# Nanobody mutations against a CBS domain-containing protein

Target, a CBS domain-containing protein from Gammaproteobacteria: MPKSIEVREYMRTPRTVKHSATVSEAAQVIIENRVSGIVVVDDDGQLVGMLSELDCMQAIVSTVYNGGTPGAEKVKDVMTKDVAVNRPSEDIITVAAEMLKHKHRRRPIVDNGKLVGQISCRQLLRAIKDFGG

Starting nanobody, numbered sequentially like the target: EVQLQASGGGLVQAGGSLRLSCAASRSISPEDFMGWYRQAPGKQRELVASIWGESNTYYPDSVKGRFAISRDNAENTVYLQMNSLKPEDTAVYYCNTQNANDRDFWGQGTQVTVSS

In silico complex, binder last:
Amino acid sequence: MPKSIEVREYMRTPRTVKHSATVSEAAQVIIENRVSGIVVVDDDGQLVGMLSELDCMQAIVSTVYNGGTPGAEKVKDVMTKDVAVNRPSEDIITVAAEMLKHKHRRRPIVDNGKLVGQISCRQLLRAIKDFGG
Amino acid sequence: EVQLQASGGGLVQAGGSLRLSCAASRSISPEDFMGWYRQAPGKQRELVASIWGESNTYYPDSVKGRFAISRDNAENTVYLQMNSLKPEDTAVYYCNTQNANDRDFWGQGTQVTVSS
Repeated sequence: MPKSIEVREYMRTPRTVKHSATVSEAAQVIIENRVSGIVVVDDDGQLVGMLSELDCMQAIVSTVYNGGTPGAEKVKDVMTKDVAVNRPSEDIITVAAEMLKHKHRRRPIVDNGKLVGQISCRQLLRAIKDFGG
Repeated sequence: EVQLQASGGGLVQAGGSLRLSCAASRSISPEDFMGWYRQAPGKQRELVASIWGESNTYYPDSVKGRFAISRDNAENTVYLQMNSLKPEDTAVYYCNTQNANDRDFWGQGTQVTVSS
């Protein structure tokens, strides 16, 4: 028997780095938490971007070709700034469809302009499995 | 592994208050998720409050303004202050923590019953 499944029931702690961090620091967070990407925040904790493991790899490779120091890049200079977000009250299936369409592996969850969580493909799969989708 | 113990439930009149406690068996990182959920008979478990970091909180509209979550890191304890309680708040309340690897740990529930 299907019931409405809202994002807030499955959203989890946003894994974050500061926009002023280095790519090396961000990569460490990605590796240690076994995630494919993280949310970027400013000094006030406000959402300013997303950074994927591929973004990190692209930055490192580019820096090596230009003779720079790989991993010293600033997150703010390599992050995705046009970030698609979702709200806690949104339906899980609707969010999953949007993520599939845009090939997004995770989305920040925002409530009244405030970062309150994140949702990943893994969390969406868990929700669908739990409710017999 | 962490063990959580929830307490503070009971019977209260509508309009009253209760304070729930969730004690952890070991120190919980300030960056880790701590949350309170509730489940009434025949309903799905629902989130009613969460906190991560020092002061980042979330409440659904059904309890916003009435419930307040807080943590005491020195005591490894998370609290839920519930004010202006309604019969609709009657449920078993559970606490939860999630570590950096997205592993959930659940406490035993505590019954809250709000009589009209």

All structures and binding outcomes here are computed predictions, with no affinity measurements behind them.

## Variant 1

Rate W52->T + Y58->S: helps, hurts, or neutral?

Result: Hurts predicted binding greatly.

In the parent sequence, CDR2 residue W52 rests against target T13, P14, L115 and V116. Nearby Y58 hydrogen-bonds to target R8 and packs against R8, M11, P88, D111 and V116. With both rings replaced by small polar groups, no reliable binding pose emerges. The two mutations' effects cannot be separated here.

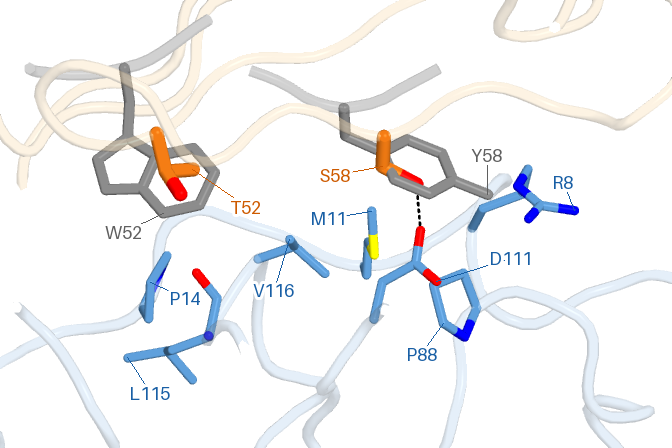
W52->T + Y58->S near target R8, M11, P14 and V116, with old side chains gray, new ones orange and target residues blue. In every panel, a dashed line is a polar contact in that particular model; the discussion ignores those that don't recur across predictions.

## Variant 2

What is the impact of Y58->A on binding strength?

Result: Predicted binding strength decreases sharply.

Alanine has neither a hydroxyl to bond with target R8 nor a ring to cover M11, P88 and V116. This mutation alone leaves the complex without a dependable pose, suggesting that Y58 is an anchor.

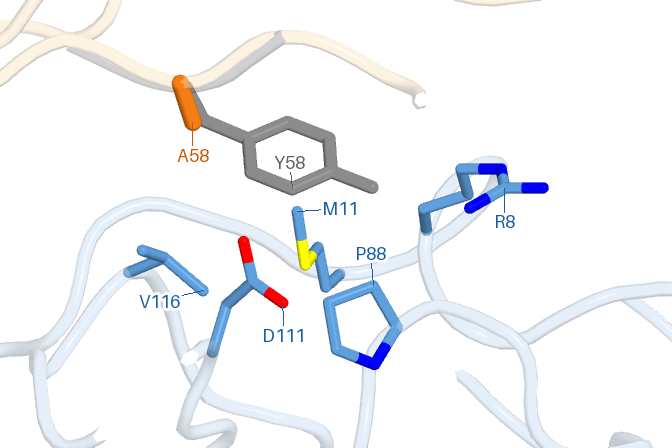
Y58->A, laid onto the parent's pose, near target R8, M11 and V116.

## Variant 3

Is A100->G harmful or helpful?

Result: Neither, according to the prediction.

A100 in CDR3 only grazes target R15 and N33, and glycine still grazes R15. The methyl group seems to contribute little, and the parent sequence stays.

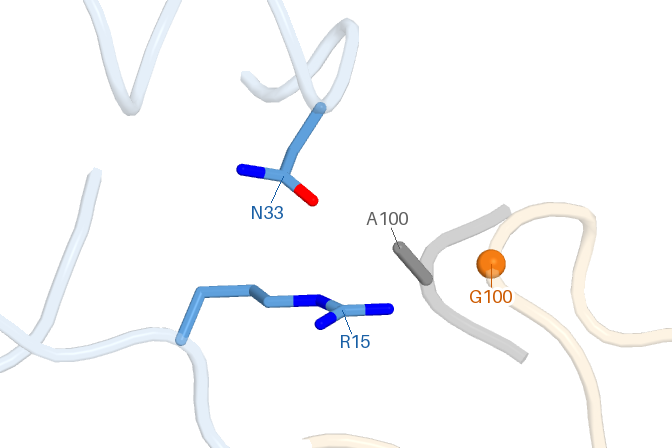
A100->G beside target R15 and N33.

## Variant 4

Rate D102->N: helps, hurts, or neutral?

Result: Helps predicted binding, and this becomes the parent sequence.

This CDR3 residue loses its charge and goes from brushing target R15 and Q123 to brushing R15, N33 and V35. Such faint contacts explain little. The benefit may arise elsewhere: binder F33 now packs against target R12, framework Y37 hydrogen-bonds to R12, and framework L47 packs against target R8.

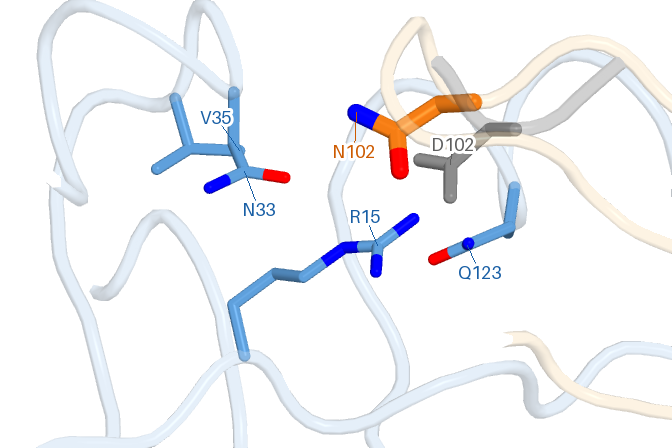
D102->N with target R15, N33, V35 and Q123.

## Variant 5

How does Y58->E affect binding strength?

Result: Modelled binding strength falls steeply.

Glutamate could in principle pair with target R8, but no trustworthy pose appears. It probably covers the nonpolar M11, P88 and V116 poorly, while bringing negative charge near target D111.

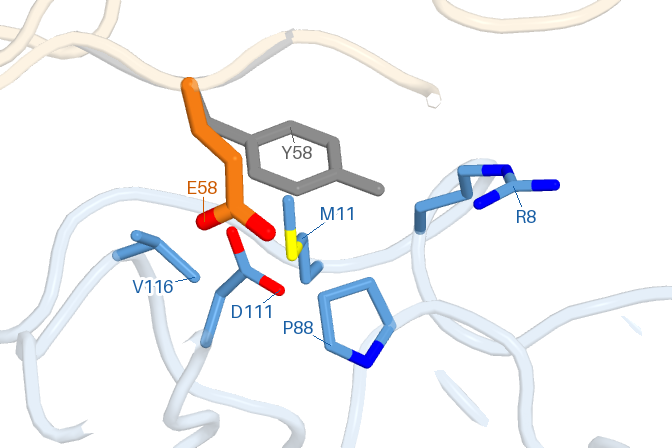
Y58->E, overlaid on the parent's pose, near target R8 and D111.

## Variant 6

Is Q98->A + N102->D harmful or helpful?

Result: Helpful, the prediction suggests, and both mutations carry forward.

In CDR3, Q98 packs against target R12 and hydrogen-bonds to the T13 backbone, whereas alanine only skims R12. The restored D102 lies lightly against target R12, S120, Q123 and R126. Packing against target T13 passes from binder F33 to W52.

This variant differs from the starting nanobody only by Q98->A, which points to alanine as a real contributor. A smaller side chain may leave more room for target R12.

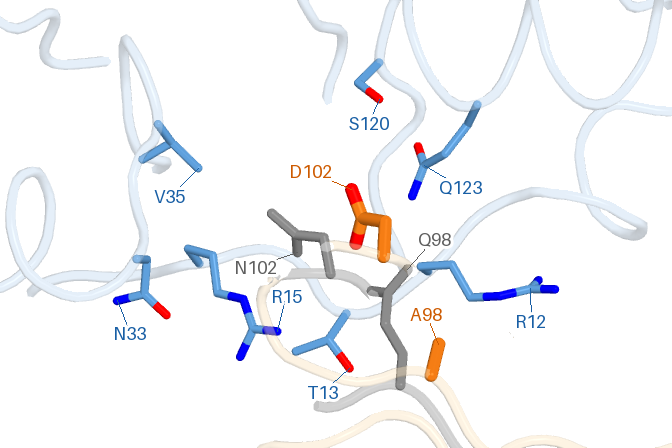
Q98->A + N102->D with target R12, T13, R15 and Q123.

## Variant 7

Rate Y58->V: helps, hurts, or neutral?

Result: Hurts badly in the prediction.

Valine is nonpolar, yet it gives no convincing pose. It is likely too short to span target M11, P88 and V116, and its side chain cannot hydrogen-bond to R8.

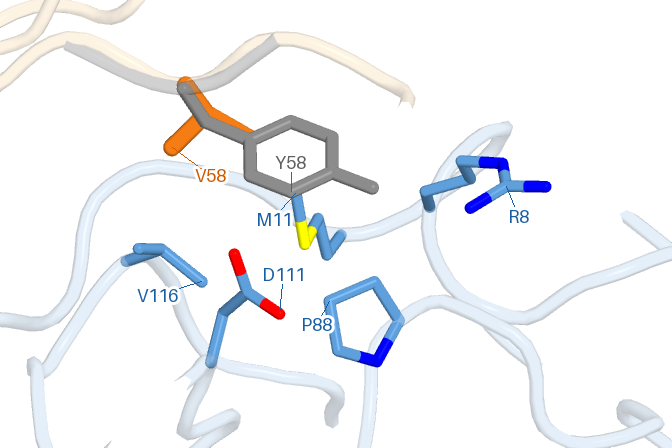
Y58->V, placed on the parent's pose, near target M11, P88 and V116.

## Variant 8

What does F33->W do to binding strength?

Result: Predicted binding strength increases, giving a new parent sequence.

This CDR1 position keeps its packing against target R12 and its backbone hydrogen bond to T13, while the larger ring also reaches M11. Binder W52 gains a hydrogen bond to the backbone of target V116. The broad indole plausibly fits the methionine and arginine side chains more fully.

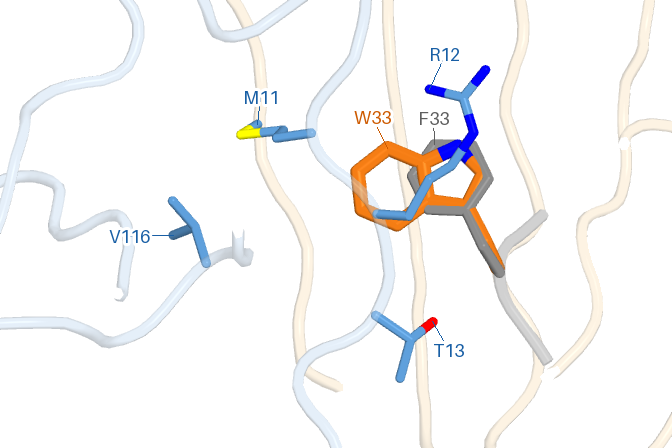
F33->W with target M11, R12, T13 and V116.

## Variant 9

Is S55->D harmful or helpful?

Result: Neither, as modelled.

Serine and aspartate at this CDR2 position both make only glancing contact with target K114. Opposite charges yield no salt bridge here, and S55 stays.

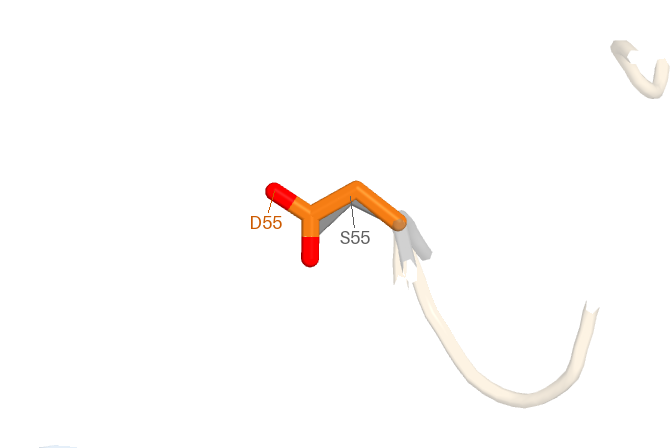
S55->D, with no target residue close enough to draw.

## Variant 10

Rate Y58->E in the parent sequence that now carries W33 and A98: helps, hurts, or neutral?

Result: Hurts predicted binding severely again.

Once more, no reliable pose forms. The gains elsewhere apparently cannot replace tyrosine's packing and its hydrogen bond to target R8.

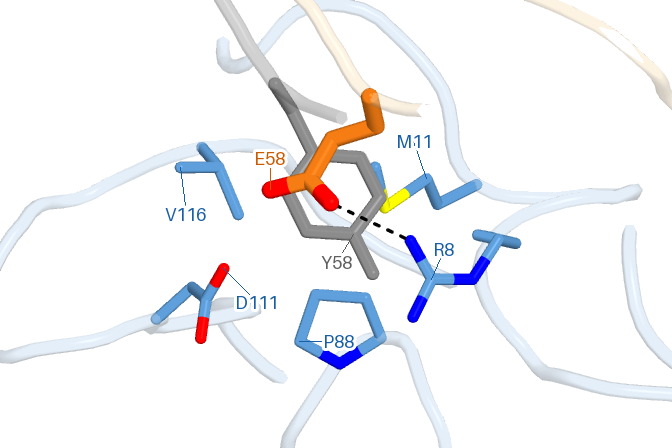
Y58->E with target R8, M11, P88, D111 and V116.

## Variant 11

What is the impact of S29->P + A100->L on binding strength?

Result: Predicted binding strength is essentially unaffected.

Position 29 in CDR1 has no lasting target contact as either residue. L100 packs against target R15, which alanine only grazes, but this extra contact brings no evident benefit to the pair. Neither mutation is kept.

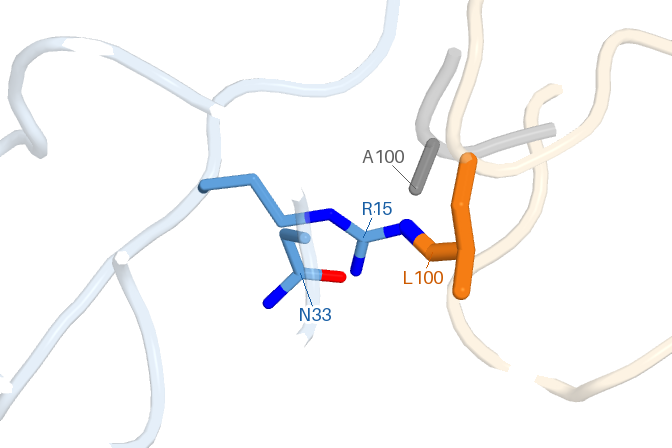
A100->L next to target R15 and N33.

## Variant 12

Is Y58->R harmful or helpful?

Result: Very harmful, by prediction.

Arginine is long and might pair with target D111, but no credible pose results. A flexible, charged chain probably substitutes poorly for the ring, and target R8 may repel it.

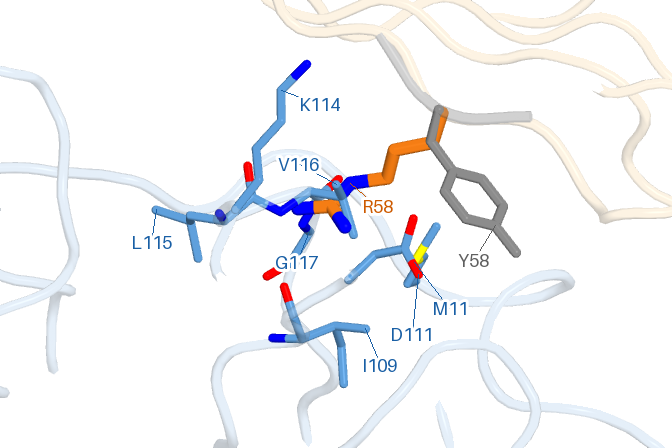
Y58->R, laid onto the parent's pose, near target M11, D111 and V116.

## Variant 13

Rate W33->Y + A100->L: helps, hurts, or neutral?

Result: Hurts predicted binding by a wide margin.

Y33 retains the packing on target R12 and the backbone bond to T13 but loses M11. L100 packs against target T13 and R15 and forms a backbone hydrogen bond to R15.

Since L100 is tolerated in variant 11, suspicion falls on Y33, though it is never tested alone. F33 also misses M11, so that loss may not explain so large a drop. The added hydroxyl could fit poorly.

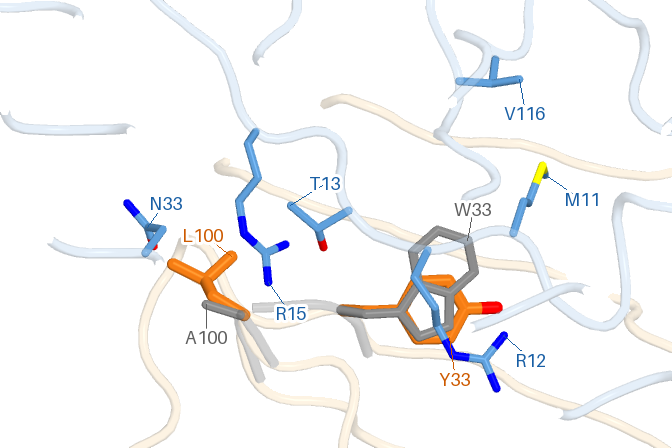
W33->Y + A100->L with target M11, R12, T13 and R15.

## Variant 14

How does R103->E affect binding strength?

Result: Computed binding strength stays about the same.

Neither residue at this CDR3 position holds a contact with the target, which may be why reversing the charge matters little. Binder A100 gains a backbone hydrogen bond to target R15, but the mutation is not retained.

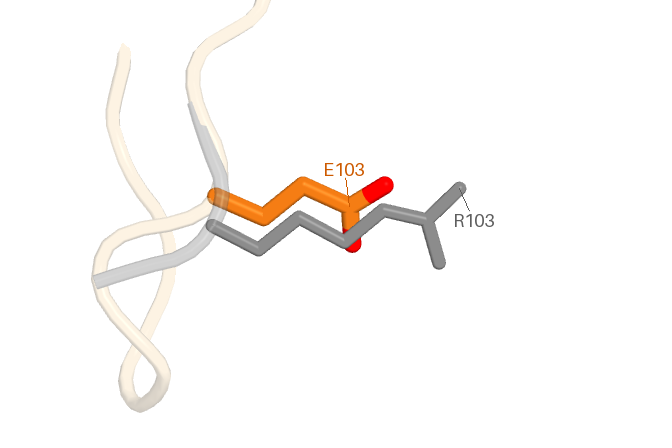
R103->E, with no target residue near enough to show.

## Variant 15

Is P30->I harmful or helpful?

Result: Neither, the prediction indicates.

Proline and isoleucine alike make no persistent target contact from this CDR1 position. The loop seems not to need proline's rigidity, and the parent sequence stands.

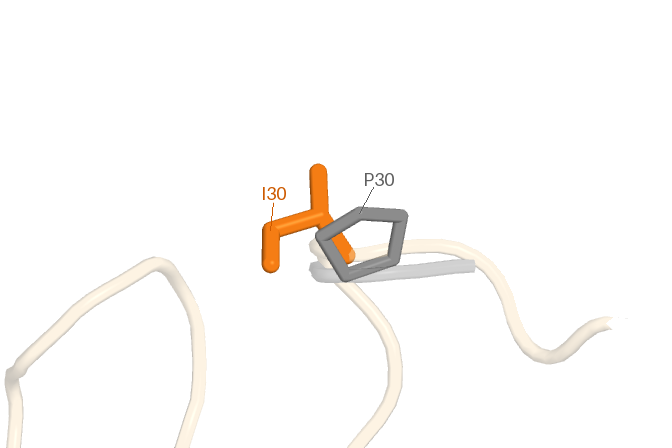
P30->I, with no target residue within drawing range.

## Variant 16

Rate Y58->K + D104->E: helps, hurts, or neutral?

Result: Hurts predicted binding heavily.

In the parent sequence, CDR3 residue D104 forms salt bridges with target R12 and R126, while Y58 lies against target R8 and M11. The variant has no dependable pose. Given the other Y58 replacements, losing tyrosine is probably enough to explain this, so the longer E104 cannot be judged.

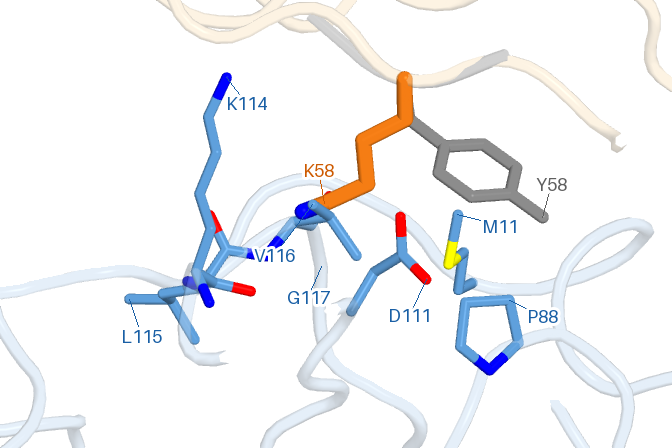
Y58->K, overlaid on the parent's pose, near target M11, D111 and V116.

## Variant 17

What does E54->P do to binding strength?

Result: Expected binding strength is practically unchanged.

This CDR2 position does not steadily engage the target before or after the mutation. The loop appears to accept proline without benefiting from it, and E54 stays.

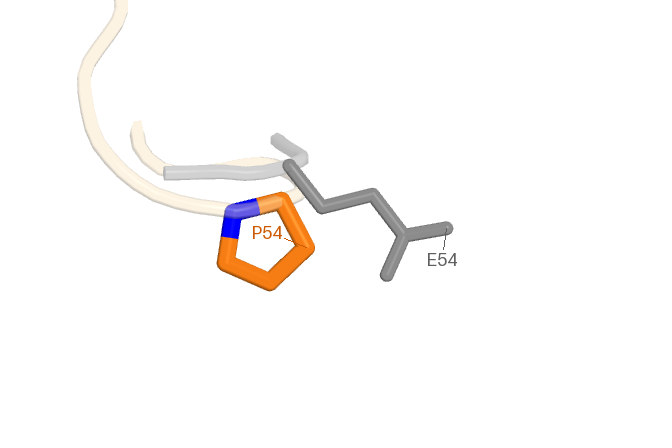
E54->P, with no target residue close enough to appear.

## Variant 18

Is D104->W harmful or helpful?

Result: Neither, in the prediction, so D104 stays.

Tryptophan gives up the salt bridges to target R12 and R126 and instead packs against both, plus target Y10. Meanwhile, binder N96 hydrogen-bonds to R12, and binder D102 forms a salt bridge with R126. Aromatic rings can pack well against arginine, and these new contacts plausibly offset the loss.

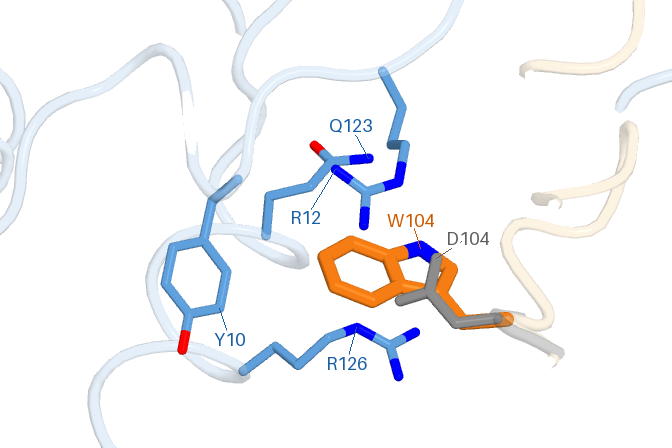
D104->W with target Y10, R12, Q123 and R126.

## The best design and what this target favors

The best design is variant 8, which carries F33->W + Q98->A and is predicted to bind far better than the starting nanobody, with a confidently modelled interface.

Final sequence: EVQLQASGGGLVQAGGSLRLSCAASRSISPEDWMGWYRQAPGKQRELVASIWGESNTYYPDSVKGRFAISRDNAENTVYLQMNSLKPEDTAVYYCNTANANDRDFWGQGTQVTVSS

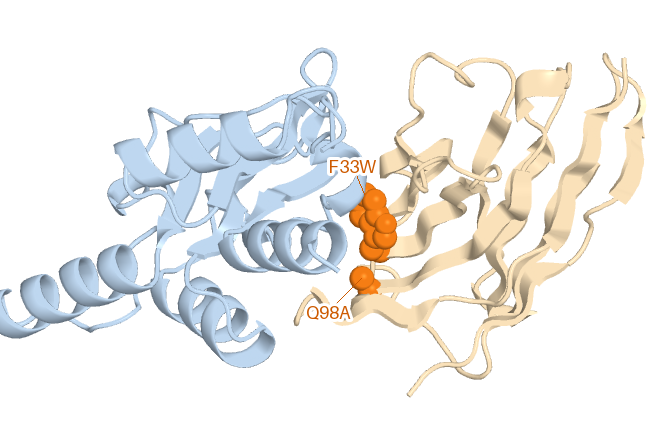
The final complex, with the target pale blue, the binder pale orange and side chains that differ from the start as orange spheres.

Above all, the predictions favor tyrosine at binder position 58, bonding to target R8 and covering M11, P88 and V116. Neighboring W52 packs against target T13, P14 and L115, although its importance is never isolated. Framework L47 and P60 also meet target R8, and binder K64 pairs with target D111.

Around target R12, the predictions favor tryptophan at binder position 33, which also reaches target M11, and a small alanine at 98, with binder Y37 supplying a hydrogen bond. Position 104 accepts aspartate or tryptophan against target R12 and R126. The mutations tried at binder positions 29, 30, 54, 55 and 103, which have little or no target contact, bring no predicted gain.

The changes to avoid are small, aliphatic or charged replacements for Y58 and, less certainly, tyrosine at 33.